# Minibinder design against an Algoriphagus GNAT family acetyltransferase

The target is an acetyltransferase (GNAT) family protein from Algoriphagus.

Target sequence: MGLLNKLKPFPVDLLLYSCTRNSALSDALNKDFPYQIDFSEADSQFIIKEKGNLIHRSKLFTSSLLLKNFGYKQPYIAIGDCFTDDNYRGQGIYPNVLHHILKKFVSTHDVYMLVAPTNTPSIKGMEKAGLIPLARLRCLKIGPIYLNKNTVKID

Starting binder, 68 residues: SLLPVIFRLREFFEKEGEPAEEKTASLFENGEYGAGREYFRENGFTQDEIDLADIIMRRVVNEAMLLR

Here is the predicted structure of the unmutated complex.
């Protein structure tokens, strides 16, 4: 993971999903979710462990240069860098953890997630949790510089 | 504009290689910004270049990836 690579031009093409502050949350998810969701303050992440093994992680971000450069204002949180163990997929872990995070923050914050348009499994889980597509964001990123920004809002 | 200094940094890292990348990353990840600025000065960066390189490195090293 070299600094040289981070300074090269990188095309960004992402979907922005959101849950607007004070939105009503659906009860469609399984209320009998069998896993304990914990928050690790040291790593700013929600985790699930099973027999000492990490089976899920979702990181919490209180700021983002990308969101700032596209003009999104505080107060918000963003969720990202998500991981679910392959052996535990298909049990609704991802949407349930996202929903848990929404319940904790939506009364006081907008909640955002960025996802590649081709990442259909993640998008399905995000929508199940209550996130709605807001916009498609494109730019050319060179280090900390965001050039040729384009936003297409999604109804 | 940060862009000319971004190219100056790329040229520097391309010429000096992985040791320069590793040293720079370590200094800025650990918050040793004074040492990082001095490292650039020792390698021929002008004061104006150092001021902007400092900003660039702090943002690049600390930028979190928000992708799913």
């Amino acid at each position: 993971m070299g600094l040289l690579n981070k300074l090269k031009p990188f095309p960004v093409d992402l979907l922005l999903y959101s849950c607007t502050r004070n939105s009503a949350l659906s009860d469609a998810l399984n209320k009998d979710f069998p896993y304990q969701i914990d928050f690790s303050e040291a790593d700013s992440q929600f985790i699930i462990k099973e027999k000492g093994n990490l089976i899920h992680r979702s990181k919490l971000f209180t700021s983002s240069l990308l969101l700032k450069n596209f003009g999104y204002k505080q107060p918000y949180i963003a969720i990202g860098d998500c991981f679910t163990d392959d052996n535990y997929r298909g049990q609704g872990i991802y949407p349930n953890v996202l929903h848990h995070i929404l319940k904790k923050f939506v009364s006081t914050h907008d909640v955002y997630m960025l996802v590649a348009p081709t990442n259909t499994p993640s998008i399905k889980g995000m929508e199940k949790a209550g996130l709605i597509p807001l916009a498609r964001l494109r730019c050319l990123k060179i280090g900390p510089i965001y050039l040729n920004k384009n936003t297409v809002k999604i109804d | 504009s940060l862009l000319p200094v971004i190219f100056r940094l790329r040229e520097f890292f391309e010429k000096e290689g992985e040791p320069a990348e590793e040293k720079t990353a370590s200094l800025f990840e650990n918050g040793e910004y004074g040492a990082g600025r001095e490292y650039f000065r020792e390698n021929g960066f002008t004061q104006d270049e150092i001021d902007l390189a400092d900003i660039i490195m702090r943002r690049v090293v600390n930028e979190a990836m928000l992708l799913r």

All structures and binding effects described here are computed predictions, not experimental measurements.

## Design 1: L52A

The predicted affinity conferred by L52A about equals that of the starting binder, which remains the reference. Binder position 52, in helix 4, has no lasting contact with the target as either leucine or alanine, which may be why shortening the side chain matters so little.

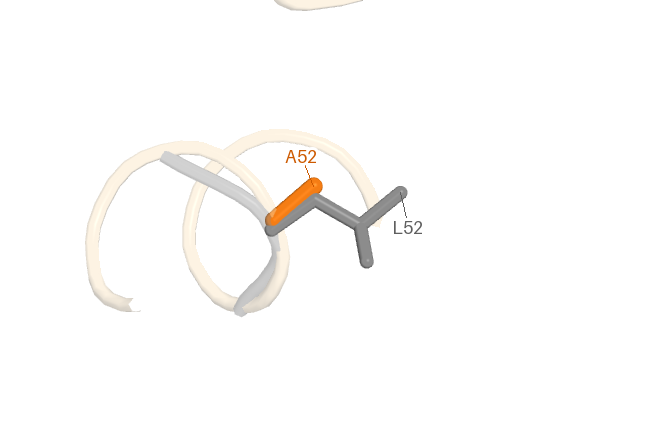
L52A, with no target residue near enough to draw; close-ups show the old side chain in gray, the new one in orange and target residues in blue. The close-ups each come from a single predicted structure, whose polar contacts are dashed; the text follows the consensus of the predictions, so the two can differ.

## Design 2: R10L

Relative to the reference, R10L barely alters the predicted association with the target, and it is not kept. In helix 1, the binder's Arg10 lies against target Leu4 and Leu7, while leucine meets target Leu7 and Lys8. One nonpolar contact appears to be traded for another.

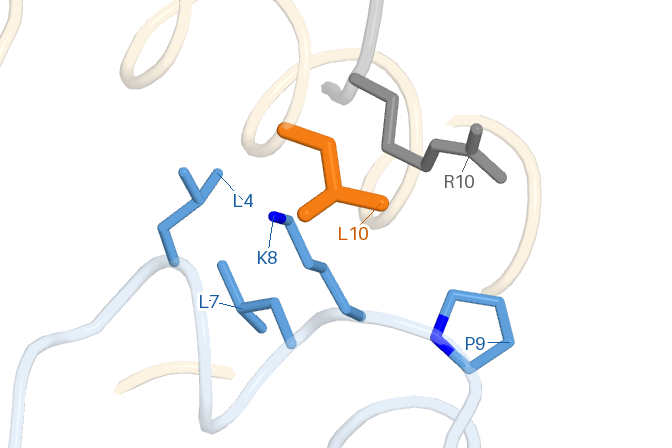
R10L with target Leu4, Leu7, Lys8 and Pro9.

## Design 3: L9E

With L9E applied, predicted binding is greatly reduced, so the reference stands. The binder's Leu9, in helix 1, only grazes target Leu7, yet with glutamate there the binder has no reliable modelled placement. So small a contact hardly explains the loss. The leucine may instead support the binder's own fold, where a buried charge would be costly.

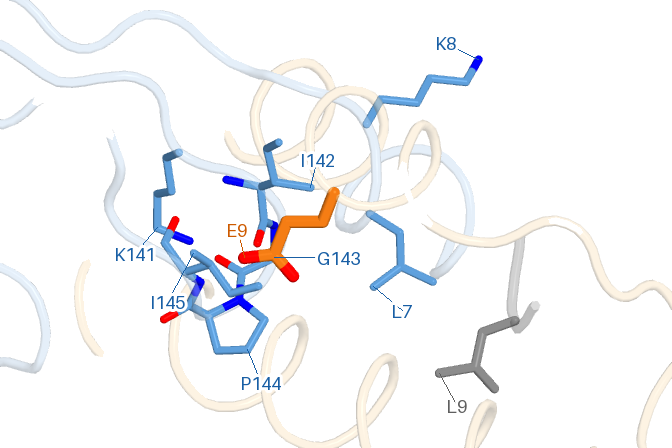
L9E laid onto the earlier pose, with target Leu7, Lys8 and Lys141 through Ile145.

## Design 4: E22R

E22R improves predicted affinity and becomes the reference. Neither glutamate nor arginine at this helix 2 position holds a contact with the target, so the gain has no direct explanation. Elsewhere, binder Arg10 gains target Lys8, binder Asn62 meets target Phe61, and binder Glu63 hydrogen-bonds to target Ser64, while helix 1 loses contact with target Ile142. The charge reversal may act indirectly, by adjusting how the helices sit.

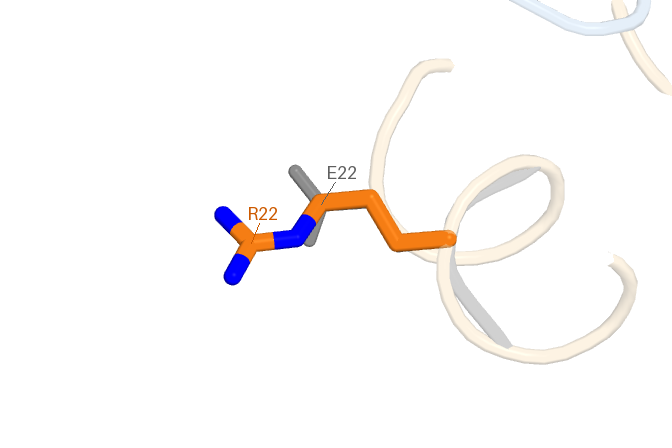
E22R, with no target residue near enough to draw.

## Design 5: L9R

Following L9R, the target is expected to be bound far worse than by the reference, and the change is dropped. As with glutamate, the binder's light touch on target Leu7 gives way to an uncertain placement of the whole binder. Since both charges fare badly, position 9 probably needs a nonpolar side chain.

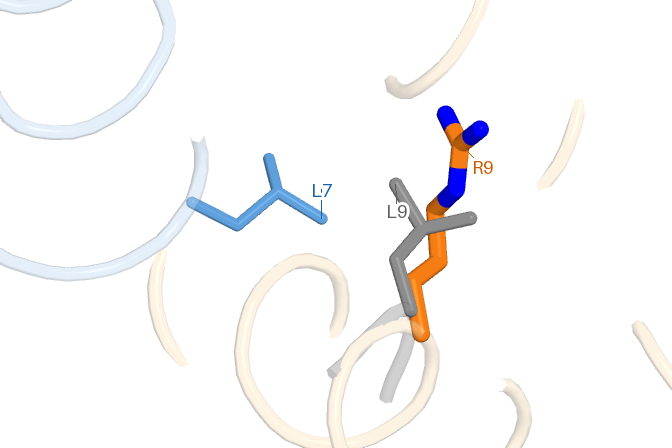
L9R laid onto the earlier pose, with target Leu7.

## Design 6: N62Q

When N62Q is introduced into the reference, predicted binding improves, and the change is carried forward alongside E22R. Both amides rest against target Phe61 from the binder's helix 4. Glutamine is one methylene longer and may fit the ring more comfortably. The nearby binder Met65 also gains a contact with target Lys59.

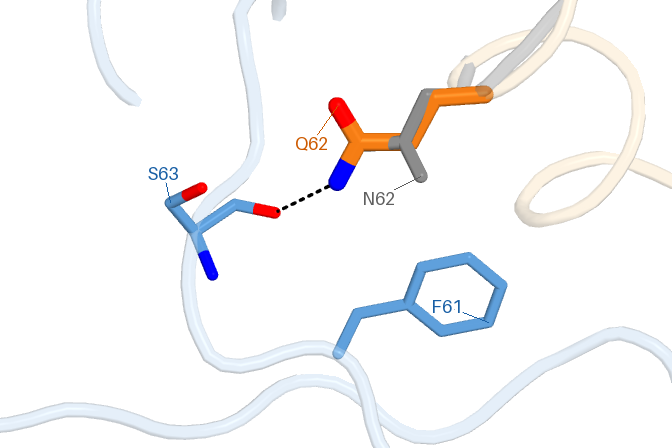
N62Q with target Phe61 and Ser63.

## Design 7: R10L

The predicted affinity conferred by R10L falls far below that of the reference, which is retained. Binder Arg10 now spans target Leu4, Leu7 and Lys8. Leucine keeps only the first two, and binder Ile6 also loses target Leu7. The same change was neutral in the starting binder, where arginine did not reach Lys8, so its longer reach may matter more in the present arrangement.

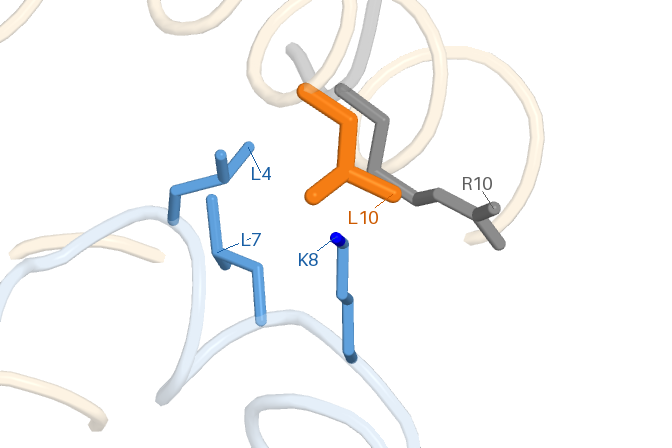
R10L with target Leu4, Leu7 and Lys8.

## Design 8: R68E

Relative to the reference, R68E weakens the predicted association and is set aside. The binder's terminal Arg68 forms a salt bridge with target Asp81. Glutamate instead hydrogen-bonds to target Tyr94, Ser122 and the Cys82 backbone, and lies against target Met113 and Val115. These additions apparently do not repay the loss of the ion pair and the cost of bringing an acid near Asp81.

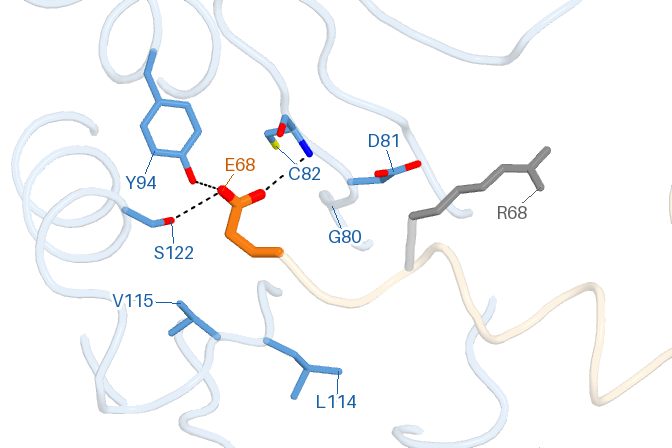
R68E with target Asp81, Cys82, Tyr94, Leu114, Val115 and Ser122.

## Design 9: L3V

With L3V applied, predicted binding is roughly maintained, and the reference stays the same. Near the start of helix 1, binder Leu3 leans on target Ile145, which the shorter valine only brushes. This peripheral contact seems to contribute little.

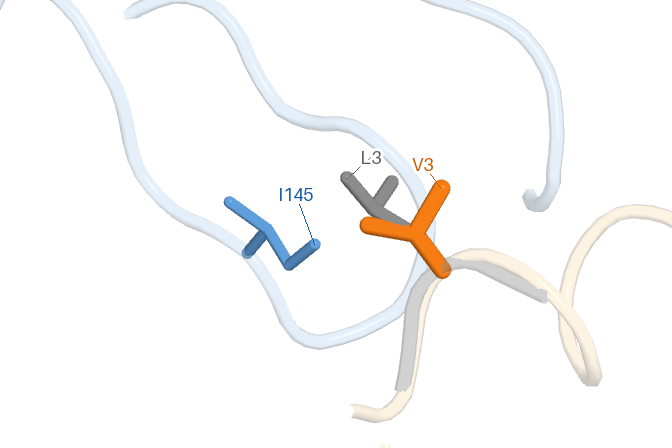
L3V with target Ile145.

## Design 10: L67Y

L67Y sharply weakens predicted affinity and is not adopted. At the end of helix 4, binder Leu67 sits against target Leu14 and Leu114. Tyrosine keeps both and adds target Leu66, so lost contacts are not the explanation. A rigid ring with a polar hydroxyl may simply fit this aliphatic patch poorly.

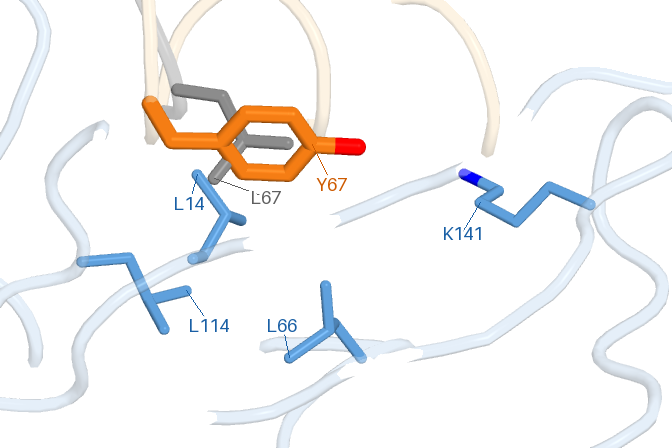
L67Y with target Leu14, Leu66, Leu114 and Lys141.

## Design 11: R59W

Following R59W, the target is expected to be bound better than by the reference, so this change joins E22R and N62Q in the new reference. Binder position 59, in helix 4, contacts target Leu65 and Pro144 both before and after. These partners are nonpolar, and a broad indole ring plausibly covers them better than a flexible, charged arginine does.

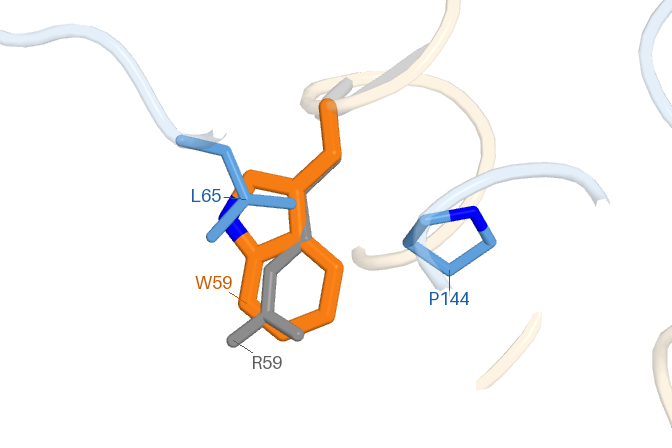
R59W with target Leu65 and Pro144.

## Design 12: E63Y

When E63Y is introduced, predicted binding is greatly weakened, and the reference is unchanged. Binder Glu63, in helix 4, hydrogen-bonds to target Ser64 and to the backbone of target Leu65 and Leu66. Tyrosine makes none of these bonds and lies against target Gly143 and Pro144, with the binder shifting position. The carboxylate probably serves as an anchor that a bulky phenol cannot replace.

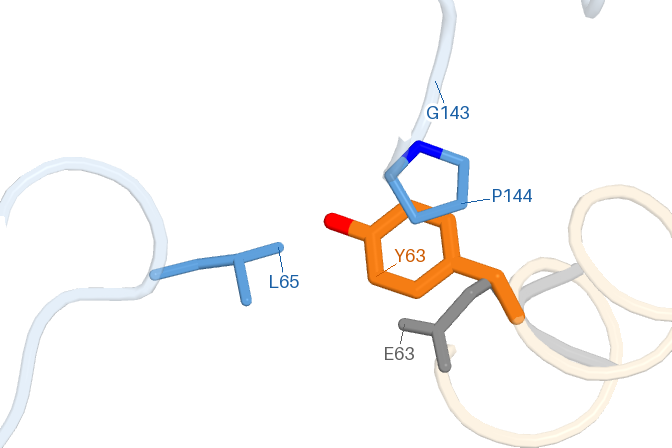
E63Y with target Leu65, Gly143 and Pro144.

## Design 13: R68E

The predicted affinity conferred by R68E trails far behind that of the reference, now carrying Trp59, and the change is discarded. The binder again gives up its salt bridge to target Asp81 for hydrogen bonds to target Tyr94, Ser122 and nearby backbone. Losses in two backgrounds suggest that the complementary charge is worth more than the longer list of contacts.

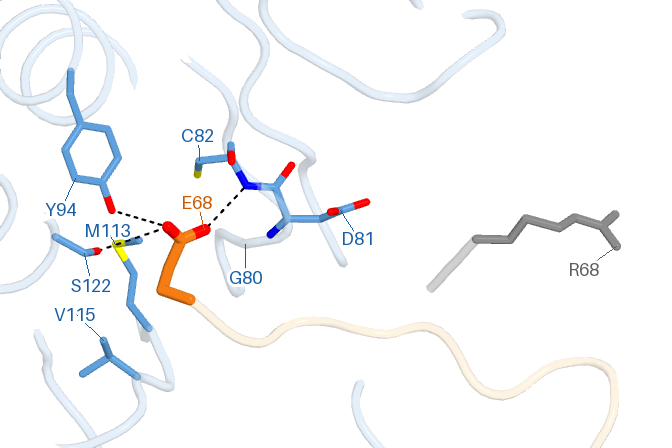
R68E with target Asp81, Cys82, Tyr94, Met113, Val115 and Ser122.

## Design 14: F13I

Relative to the reference, F13I weakens the predicted association and is not kept. From helix 1, binder Phe13 covers target Leu3, Leu4 and Leu7. Isoleucine misses Leu7, as does binder Met57 in this design. The smaller, branched side chain seems unable to span the whole leucine cluster.

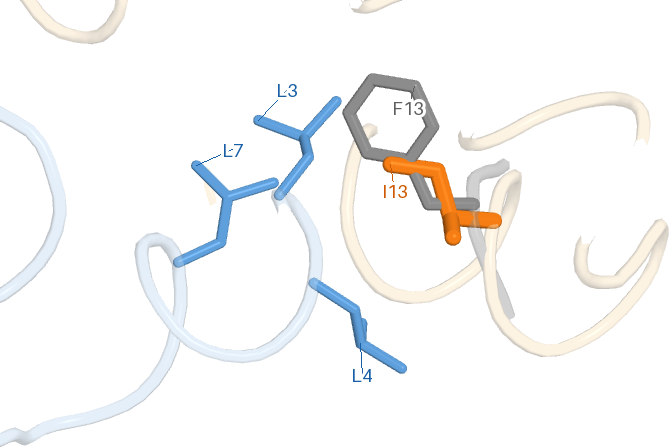
F13I with target Leu3, Leu4 and Leu7.

## Design 15: E21K

With E21K applied, predicted binding drops steeply, and the reference holds. Binder Glu21, in helix 2, hydrogen-bonds to the backbone of target Leu3 and Leu4, whereas lysine hardly reaches either. The glutamate likely caps the start of the target's N-terminal helix, where free backbone NH groups favor a negatively charged acceptor. Lysine cannot play that role.

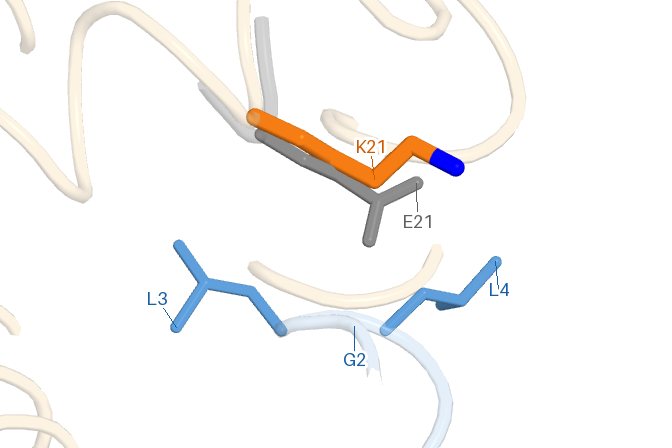
E21K with target Gly2, Leu3 and Leu4.

## Design 16: L66N

L66N greatly weakens predicted affinity and is left out. Binder Leu66, in helix 4, nestles among target Phe61, Ala78 and Leu114. Asparagine retains only a faint touch on Phe61, and the binder moves on the target. A small polar amide is probably a poor match for this hydrophobic hollow.

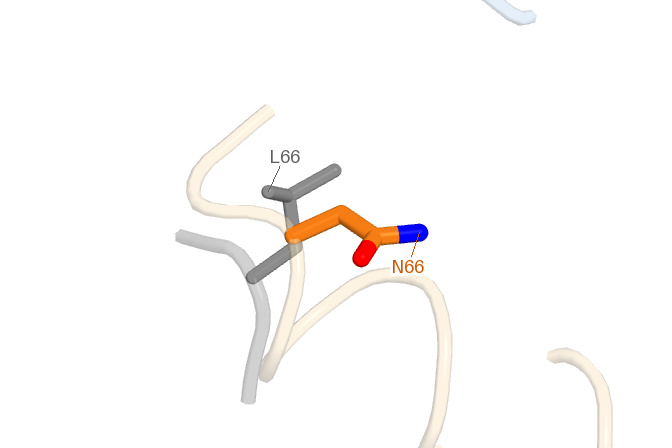
L66N, with no target residue near enough to draw.

## Design 17: E14I

Following E14I, the target is expected to be bound about as well as by the reference, and the change is not taken up. Glutamate and isoleucine at this helix 1 position of the binder both touch target Leu4, so the contact seems to depend little on charge.

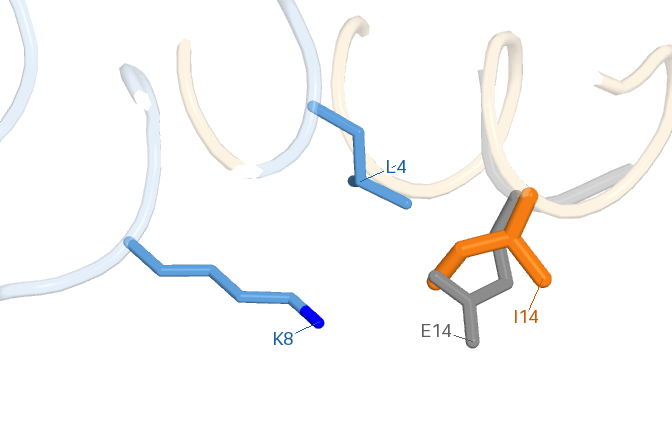
E14I with target Leu4 and Lys8.

## Final design

The best binder is design 11, which carries E22R, N62Q and R59W. It is predicted to bind far better than the starting binder, and its interface is modelled with confidence.

Final sequence: SLLPVIFRLREFFEKEGEPAERKTASLFENGEYGAGREYFRENGFTQDEIDLADIIMRWVVQEAMLLR

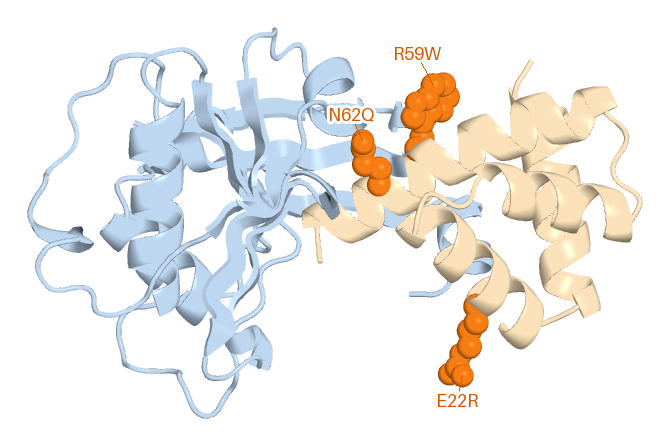
The final complex, with the target in pale blue, the binder in pale orange and the changed side chains as orange spheres.

## What the target wants from a binder

At the target's N-terminal helix, the predictions favor a large aromatic at binder position 13 to cover the leucine cluster, and glutamate at 21 to accept backbone hydrogen bonds. Arginine at 10, reaching target Lys8, is preferred to leucine once E22R and N62Q are present.

Along binder helix 4, they favor tryptophan at 59 over target Leu65 and Pro144, glutamine at 62 beside target Phe61, and glutamate at 63 to bond with the target's Ser64 to Leu66 stretch. Leucines suit binder positions 66 and 67, which face nonpolar strand residues, and arginine at 68 complements target Asp81. Arginine is also favored at binder position 22, although it makes no lasting target contact.

In the binder, the predictions argue against either charge at 9, isoleucine at 13, lysine at 21, tyrosine at 63 or 67, asparagine at 66 and glutamate at 68. Positions 3, 14 and 52 tolerate the changes tried. Overall, the predictions favor well-matched shape and charge over simply adding contacts.